Fitting an antibody to the Prevotella toxin RelE

How can an antibody cover oily side chains without stranding the charged groups beside them? That is the problem posed by this site on the addiction module toxin RelE from Prevotella, where leucines, valines and phenylalanines lie among acidic residues. Burying nonpolar surface is generally favorable, but a polar group taken out of water needs a new partner.

The target sequence, which may be one domain of the protein: MKWNVEFTKEFLRMAKPLWKRYRSLMDDLDEFRKSLTDDPFQGVVLQPGIRKIRMAIKSKGGGKSKGARIITLTFAVDEEKAKVVLLLIYDHNQADTVDRKMVKIVAQRLGYDVDDLQDEGKTK

The starting antibody, as heavy-chain and light-chain variable domains: VH: EVQLVESGGGLVQPGGSLRLSCAASGFTFSIFVMSWVRQAPGKGLEWVSLIWPPGDTSYADSVKGRFIISRDNSKNTLYLQMNSLRAEDTAVYYCARLIKVLIMAVWGQGTTVTVSS VL: DIQLTQSPSFLSASVGDRVTITCRASQGINNQLAWYQQKPGKAPKLLIYGASTLHSGVPSRFSGSGSGTEFKLTISSLQPEDFATYYCQQLNLFSPITFGQGTRLEIK

Computed backbone of the complex, before any changes:
């Protein structure tokens, strides 16, 4: 089963400053996206259905521990469609300021908008 | 055809245990969040527990520490192990398949659990 | 936890009437609300999700509205088969799932 990987507008907005700093980021994200199509249940569980996954930023160095953190939500749309939605991306050094309260608040707001994401299947 | 069929209900004494099963067919079970919801006689719906495809779980406070939800994706089966049963656990127990995160789109017909001396 | 309070708890109406059932949330939930219909002796059925989106196969006389803390289920022209109990459910990922206490609709 291959999972459909989607990026939210908020994820892309957060990725832009990282892309400007780290030239490899778009290639890193593409490899990461491909890995999720085979296995969306990576990293650690923050809340049932929501995971934090480490991604190395090749041009930054330091491997996964010094790379980015990506927050994901997985769900089924119907009997044939399943999605992994990339909610947030941030640099590892922002983890203490983002990880607990901010991730919960943003994920709750994006979780409320998940019906809009589910309905986007109608528009391609 | 999508179907959910619950089984394992019955009469049990307080403090006893019972295991419910929900057999799923007609869809790819392994990608769906599954849930148990119960309804006491003459009462409203009460959510009990849910389980995500890889096994992440959550529980209502009223059942935490006593009930264990589990799934076997290879057998298309959802389970609810109920321990330390109380009279207030008496209800019809429904299995539900969730879509679009937490929307309960498909329900089984339910299985009745009666806890009494 | 997010509490849902439905009003009225009981409603009697005639075939052809316009019926409105209200669900109030104890805190803001944006549009994350679903409505279910349950007939006696049967399992619930999904009617509406996302506050206003009709589930496939649900008659167009059913509609939902609202956001934030107040939501309404409306039946524009009541039919005999609409005799049922109606429940709202909140869809918050970080709160326990909760249902309203139900609204029993009887046809005069």

All structures and binding effects described here are predicted by computation, and none is measured. Residues are numbered sequentially along each chain, not by an antibody scheme. Each step alters the template, meaning the best design so far. The first template is the starting antibody, which the prediction cannot place reliably on the target.

Q: What happens with heavy-chain p.Ile31Phe, in the binding loop CDR-H1, and light-chain p.Gly50Gln, in CDR-L2?

A: The variant comes out behind in the prediction and is dropped. Both changes add bulk, but neither design has a dependable placement, so contacts cannot explain the result.

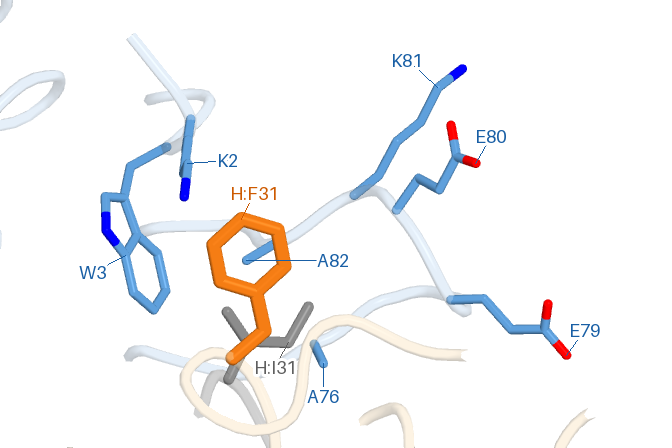
Heavy-chain p.Ile31Phe, with the old side chain gray, the new one orange and target residues, including Trp3, Ala76 and Glu79, blue. Dashes in these pictures mark polar contacts in a single prediction; the discussion ignores those that don't recur across predictions.

Q: How does heavy-chain p.Asp56Leu in CDR-H2 fare alongside heavy-chain p.Ile99Trp in CDR-H3?

A: The modelled interaction gets weaker, and the template stays. Removing a charge and adding a large ring offers more nonpolar surface, yet the antibody's position remains uncertain.

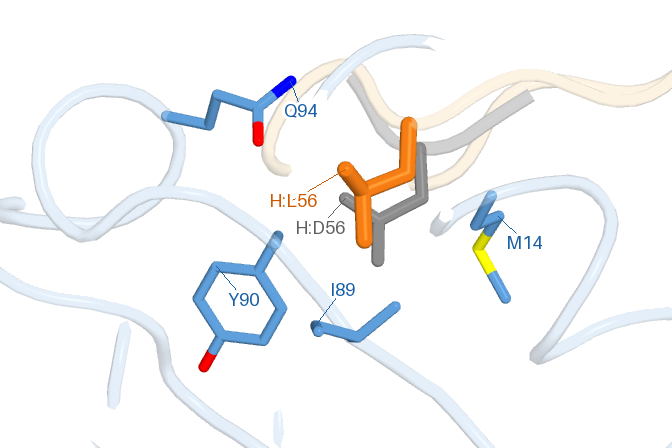
Heavy-chain p.Asp56Leu near target Met14, Ile89 and Tyr90, with the old binder laid onto the new pose.

Q: What does heavy-chain p.Trp52His, in CDR-H2, do alone?

A: It comes out about level in the prediction and is not kept. The antibody can now be placed, with the smaller histidine ring against target Pro48, but that contact brings no clear advantage.

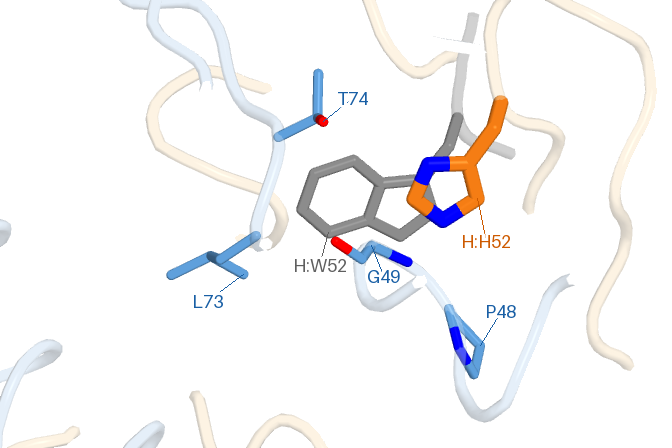
Heavy-chain p.Trp52His beside target Pro48, Gly49, Leu73 and Thr74.

Q: Suppose CDR-H3 takes heavy-chain p.Lys100Leu and p.Ile103Thr. What follows?

A: This step falls behind in the prediction and is discarded. One position loses a charge while the other gains a hydroxyl. With no trustworthy structure before or after, the cause stays open.

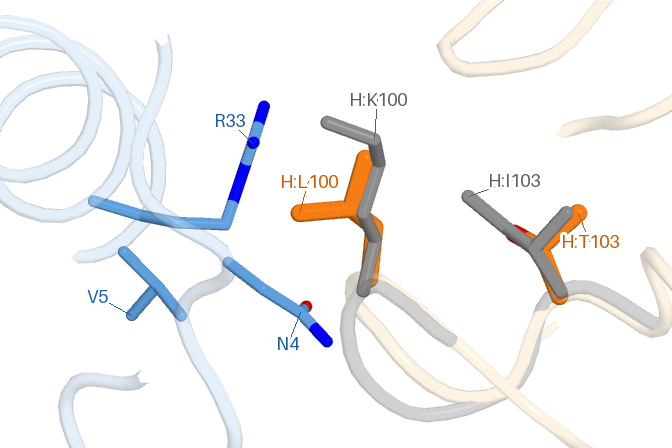
Heavy-chain p.Lys100Leu and p.Ile103Thr near target Asn4, Val5 and Arg33, with the old binder laid onto the new pose.

Q: What if heavy-chain p.Trp52His is paired with heavy-chain p.Val101Ile in CDR-H3?

A: The pair comes out ahead in the prediction and becomes the template. The antibody takes up a defined position, with its His52 against target Pro48 and Gly49 and its Ile101 against Leu73 and Phe75 on a target strand. Since histidine alone makes little difference, isoleucine appears to tip the balance, probably because its extra carbon reaches further into that hydrophobic patch.

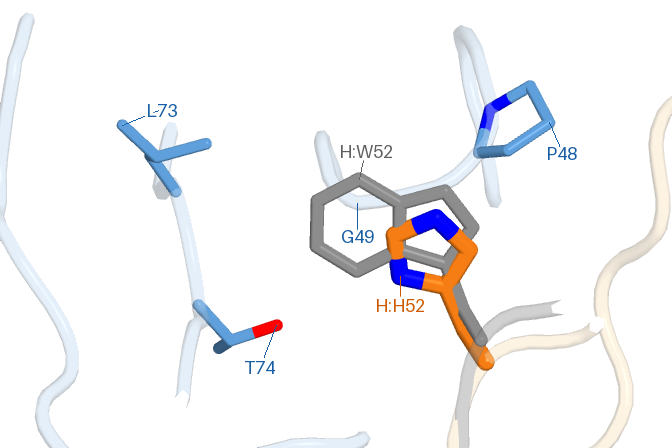
Heavy-chain p.Trp52His in the paired step, with target Pro48, Gly49, Leu73 and Thr74.

Q: What comes of light-chain p.Gln32Asn in CDR-L1 with light-chain p.Leu93Asn in CDR-L3?

A: The modelled interaction gets much weaker, so neither is kept. In the template, light-chain Gln32 grazes target Leu110, while light-chain Leu93 rests on target Ile50 and Leu110 and hydrogen-bonds through its backbone to target Gln47. The variant cannot be placed reliably. A polar amide probably suits those oily neighbors poorly, though the two changes are not separated.

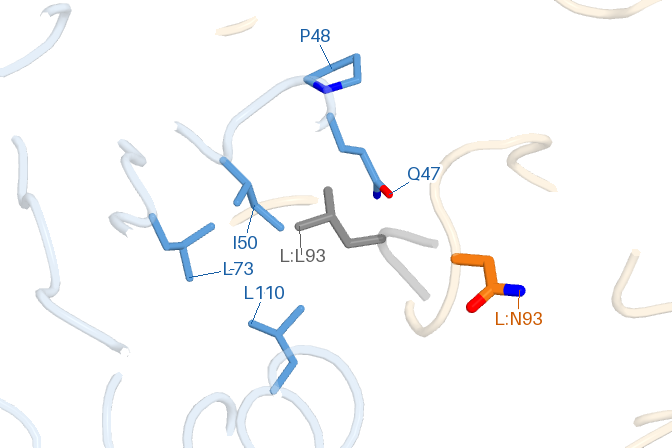
Light-chain p.Leu93Asn near target Gln47, Ile50 and Leu110, with the variant laid onto the earlier pose.

Q: How does the design respond to heavy-chain p.Lys100Arg plus light-chain p.Asn31Lys in CDR-L1?

A: The modelled interaction gets stronger, and both changes enter the template. Heavy-chain Arg100 keeps the lysine's backbone-to-backbone hydrogen bond with target Ala76 and its contact with target Gln118. It also meets target Val77 and hydrogen-bonds to the Gln118 backbone. Light-chain position 31 trades a hydrogen bond to target Asp115 for a faint contact. Arginine, with its broad hydrogen-bonding tip, looks the likelier contributor, but this step cannot establish that.

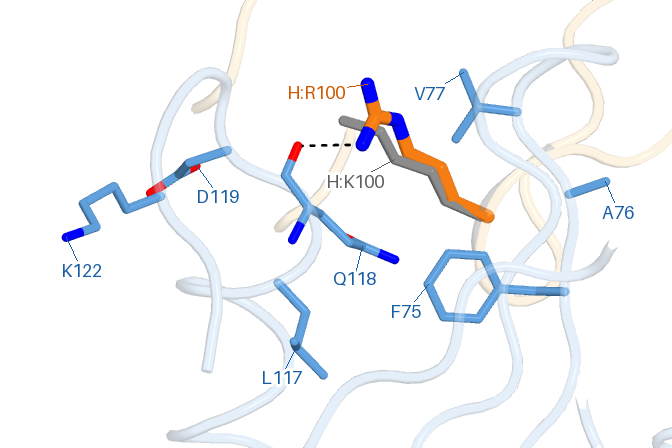
Heavy-chain p.Lys100Arg among target Ala76, Val77, Leu117 and Gln118.

Q: What is the effect of heavy-chain p.Thr57Ala in CDR-H2?

A: Alanine comes out ahead in the prediction and is carried forward. The side chain loses a hydroxyl and its branching, but both versions only brush target Pro48, so the contacts do not explain the gain.

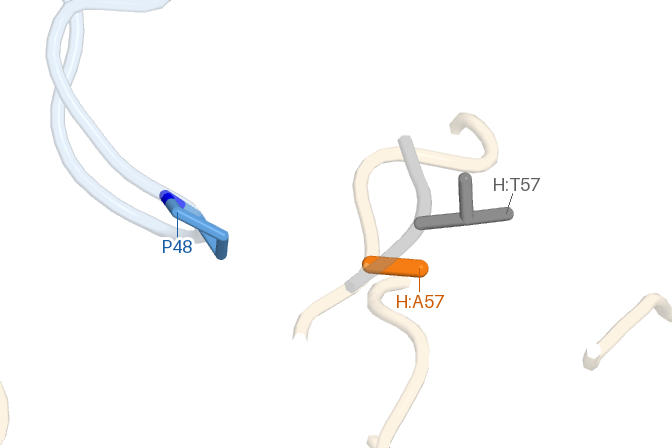
Heavy-chain p.Thr57Ala beside target Pro48.

Q: Where does light-chain p.Thr53Arg, in CDR-L2, leave the design?

A: It ends up behind in the prediction, and threonine stays. Threonine lies against target Glu120. Arginine instead forms salt bridges with target Asp115 and Asp119 and a hydrogen bond to the Asp115 backbone. These may not repay the cost of stripping water from the charges, ordering a long side chain and leaving Glu120.

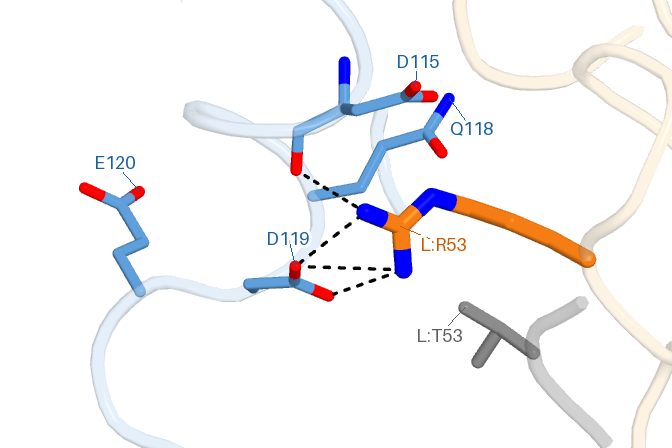
Light-chain p.Thr53Arg with target Asp115, Gln118, Asp119 and Glu120.

Q: What about heavy-chain p.Arg100Tyr together with light-chain p.Leu91Phe in CDR-L3?

A: The modelled interaction weakens, leaving the template as it is. Heavy-chain Tyr100 retains the contacts with target Ala76, Val77 and Gln118, but lacks the hydrogen bond that arginine makes in this template to the backbone of target Leu117. Light-chain position 91 loses its slight touch on Gln118.

Although heavy-chain Ile31 gains contact with target Glu80, heavy-chain Ile101 loses its packing against target Phe75 and Gln118 and its hydrogen bond to the latter. Either new ring may be nudging CDR-H3 out of place.

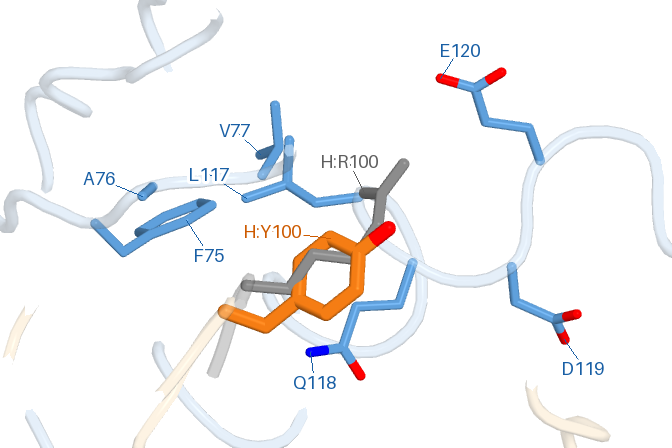
Heavy-chain p.Arg100Tyr among target Ala76, Val77, Leu117 and Gln118.

Q: What results from heavy-chain p.His52Trp with light-chain p.Asn30Ser in CDR-L1?

A: The variant lands far behind in the prediction and is set aside. Tryptophan still covers target Pro48 and Gly49 and adds a hydrogen bond to the backbone of target Thr74. Light-chain Asn30, however, hydrogen-bonds to the backbone of target Gly111, which the shorter serine scarcely reaches. That lost bond, the larger ring or both could be responsible.

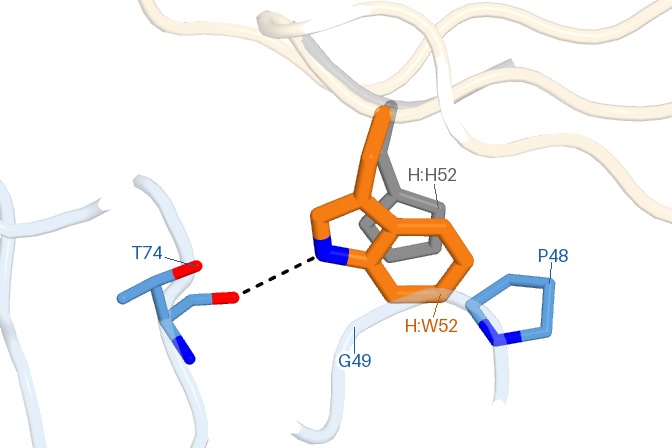
Heavy-chain p.His52Trp beside target Pro48, Gly49 and Thr74.

Q: How does heavy-chain p.Ile99Trp do by itself?

A: The modelled interaction becomes far weaker, so isoleucine remains. It sits against target Val77, whereas the tryptophan variant has no dependable placement. The bulky indole probably does not fit the space available.

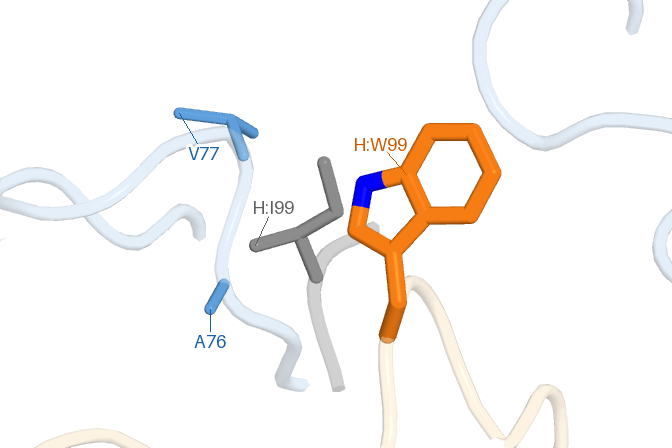
Heavy-chain p.Ile99Trp beside target Ala76 and Val77.

Q: What does heavy-chain p.Ile101Val, a return to the starting residue, produce?

A: Valine comes out behind in the prediction and is not adopted. Isoleucine here contacts target Phe75, Val114 and Gln118, with a backbone hydrogen bond to the last, while valine only skims Phe75. Heavy-chain Arg100 also loses target Val77, though heavy-chain Phe27 gains target Glu79. This isolated change supports the idea that the extra carbon helps seat the loop.

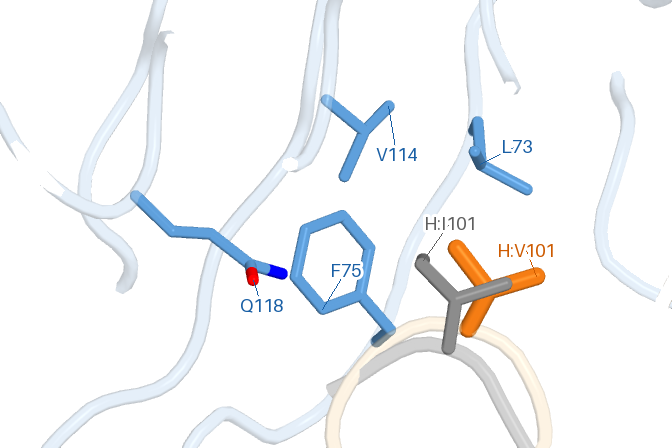
Heavy-chain p.Ile101Val with target Leu73, Phe75, Val114 and Gln118.

Q: If CDR-H2 receives heavy-chain p.His52Gly and p.Ala57Pro, what happens?

A: The modelled interaction gets weaker, and the template holds. Neither new residue keeps a steady contact, so the histidine's cover of target Pro48 and Gly49 is gone. Heavy-chain Leu50 now meets Pro48, but heavy-chain Asp56 loses both Pro48 and its hydrogen bond to Gly49, and heavy-chain Phe32 leaves target Glu79. Flexible glycine and rigid proline may each reshape the loop.

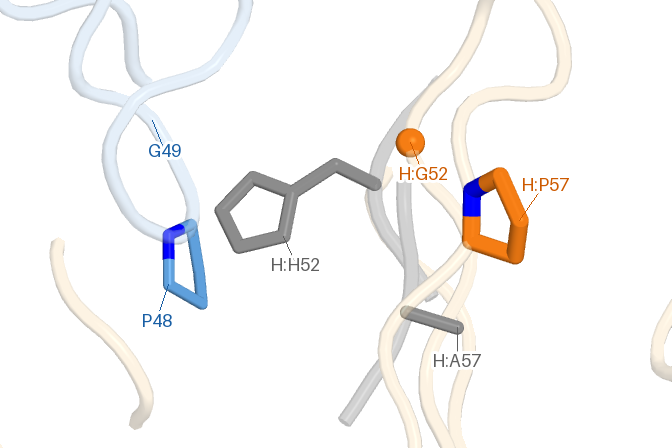
Heavy-chain p.His52Gly and p.Ala57Pro near target Pro48 and Gly49.

Q: What follows from heavy-chain p.Pro53Ala in CDR-H2?

A: It puts the design far behind in the prediction, so proline stays. The proline ring rests against target Phe41, which alanine hardly reaches. Proline also restricts the backbone, so the change plausibly costs both packing and loop shape.

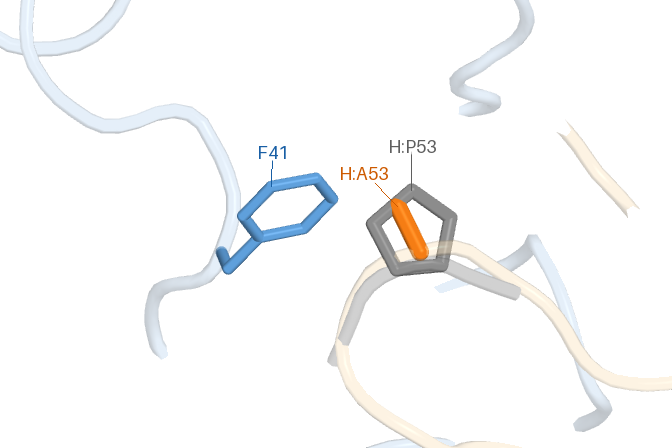
Heavy-chain p.Pro53Ala beside target Phe41.

Q: How do heavy-chain p.Thr28Glu in CDR-H1 and heavy-chain p.His52Asp fare together?

A: The modelled interaction is much weaker, and both are dropped. Heavy-chain Thr28 hydrogen-bonds to target Glu79 through backbone and side chain, while glutamate makes no lasting contact, perhaps because like charges repel. Heavy-chain Asp52 keeps target Pro48 and gains a salt bridge to target Arg51, but loses target Gly49. Heavy-chain Asp56 also loses its bond to Gly49, while heavy-chain Leu50 gains Pro48. The setback cannot be assigned to either change alone.

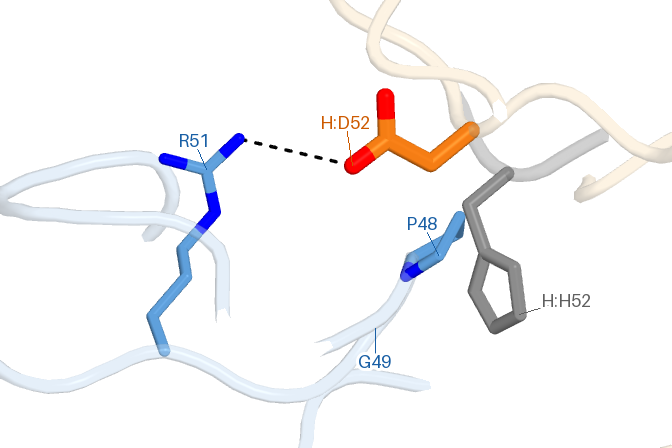
Heavy-chain p.His52Asp with target Pro48, Gly49 and Arg51.

Q: What does heavy-chain p.Pro54Tyr do in CDR-H2?

A: Tyrosine comes out far behind in the prediction and is not kept. This proline also lies against target Phe41, and its replacement leaves the antibody's position uncertain. The larger ring may crowd the site, or the loop may need proline's stiffness.

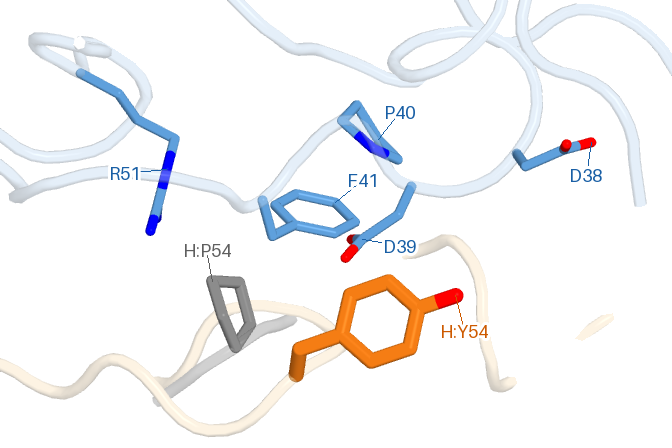
Heavy-chain p.Pro54Tyr near target Pro40, Phe41 and Arg51.

The best design overall carries heavy-chain p.Trp52His, p.Thr57Ala, p.Lys100Arg and p.Val101Ile, with light-chain p.Asn31Lys. It comes out far ahead of the start in the prediction, with moderate confidence in its modelled interface.

Its sequence: VH: EVQLVESGGGLVQPGGSLRLSCAASGFTFSIFVMSWVRQAPGKGLEWVSLIHPPGDASYADSVKGRFIISRDNSKNTLYLQMNSLRAEDTAVYYCARLIRILIMAVWGQGTTVTVSS VL: DIQLTQSPSFLSASVGDRVTITCRASQGINKQLAWYQQKPGKAPKLLIYGASTLHSGVPSRFSGSGSGTEFKLTISSLQPEDFATYYCQQLNLFSPITFGQGTRLEIK

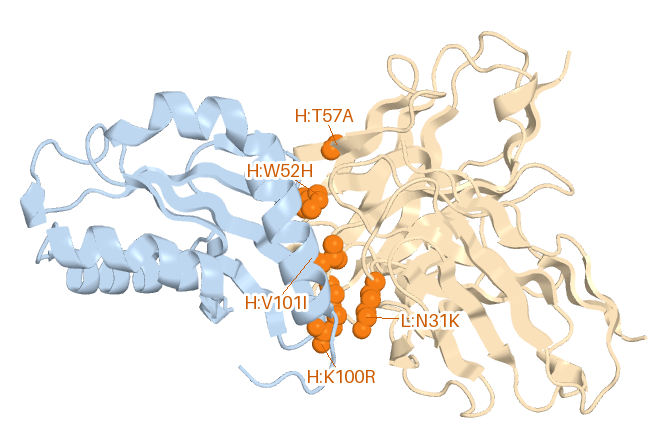
The whole final complex, with the target pale blue, the binder pale orange and side chains that differ from the start as orange spheres.

What does this target want? The predictions favor closely fitted nonpolar side chains: heavy-chain Ile99 on target Val77, heavy-chain Ile101 on target Phe75 and Val114, and heavy-chain Pro53 and Pro54 on target Phe41. Light-chain Leu93 and Phe94 cover the patch around target Leu110, and heavy-chain Ile31 and Phe32 meet target Ala76. Histidine suits heavy-chain position 52, over target Pro48 and Gly49, and alanine is favored at heavy-chain position 57 for reasons the contacts leave unclear.

Around this packing, the favored design supplies polar partners: heavy-chain Thr28 for target Glu79, heavy-chain Asp56 for target Arg51, light-chain Tyr49 and Thr53 for target Glu120, and heavy-chain Arg100 and light-chain Asn30 for the target's backbone. The predictions argue against replacing either CDR-H2 proline, putting tryptophan at heavy-chain position 99 or shortening heavy-chain Ile101, and, less certainly, against making light-chain Leu93 polar. They also give no support to trading an existing fit for a new salt bridge.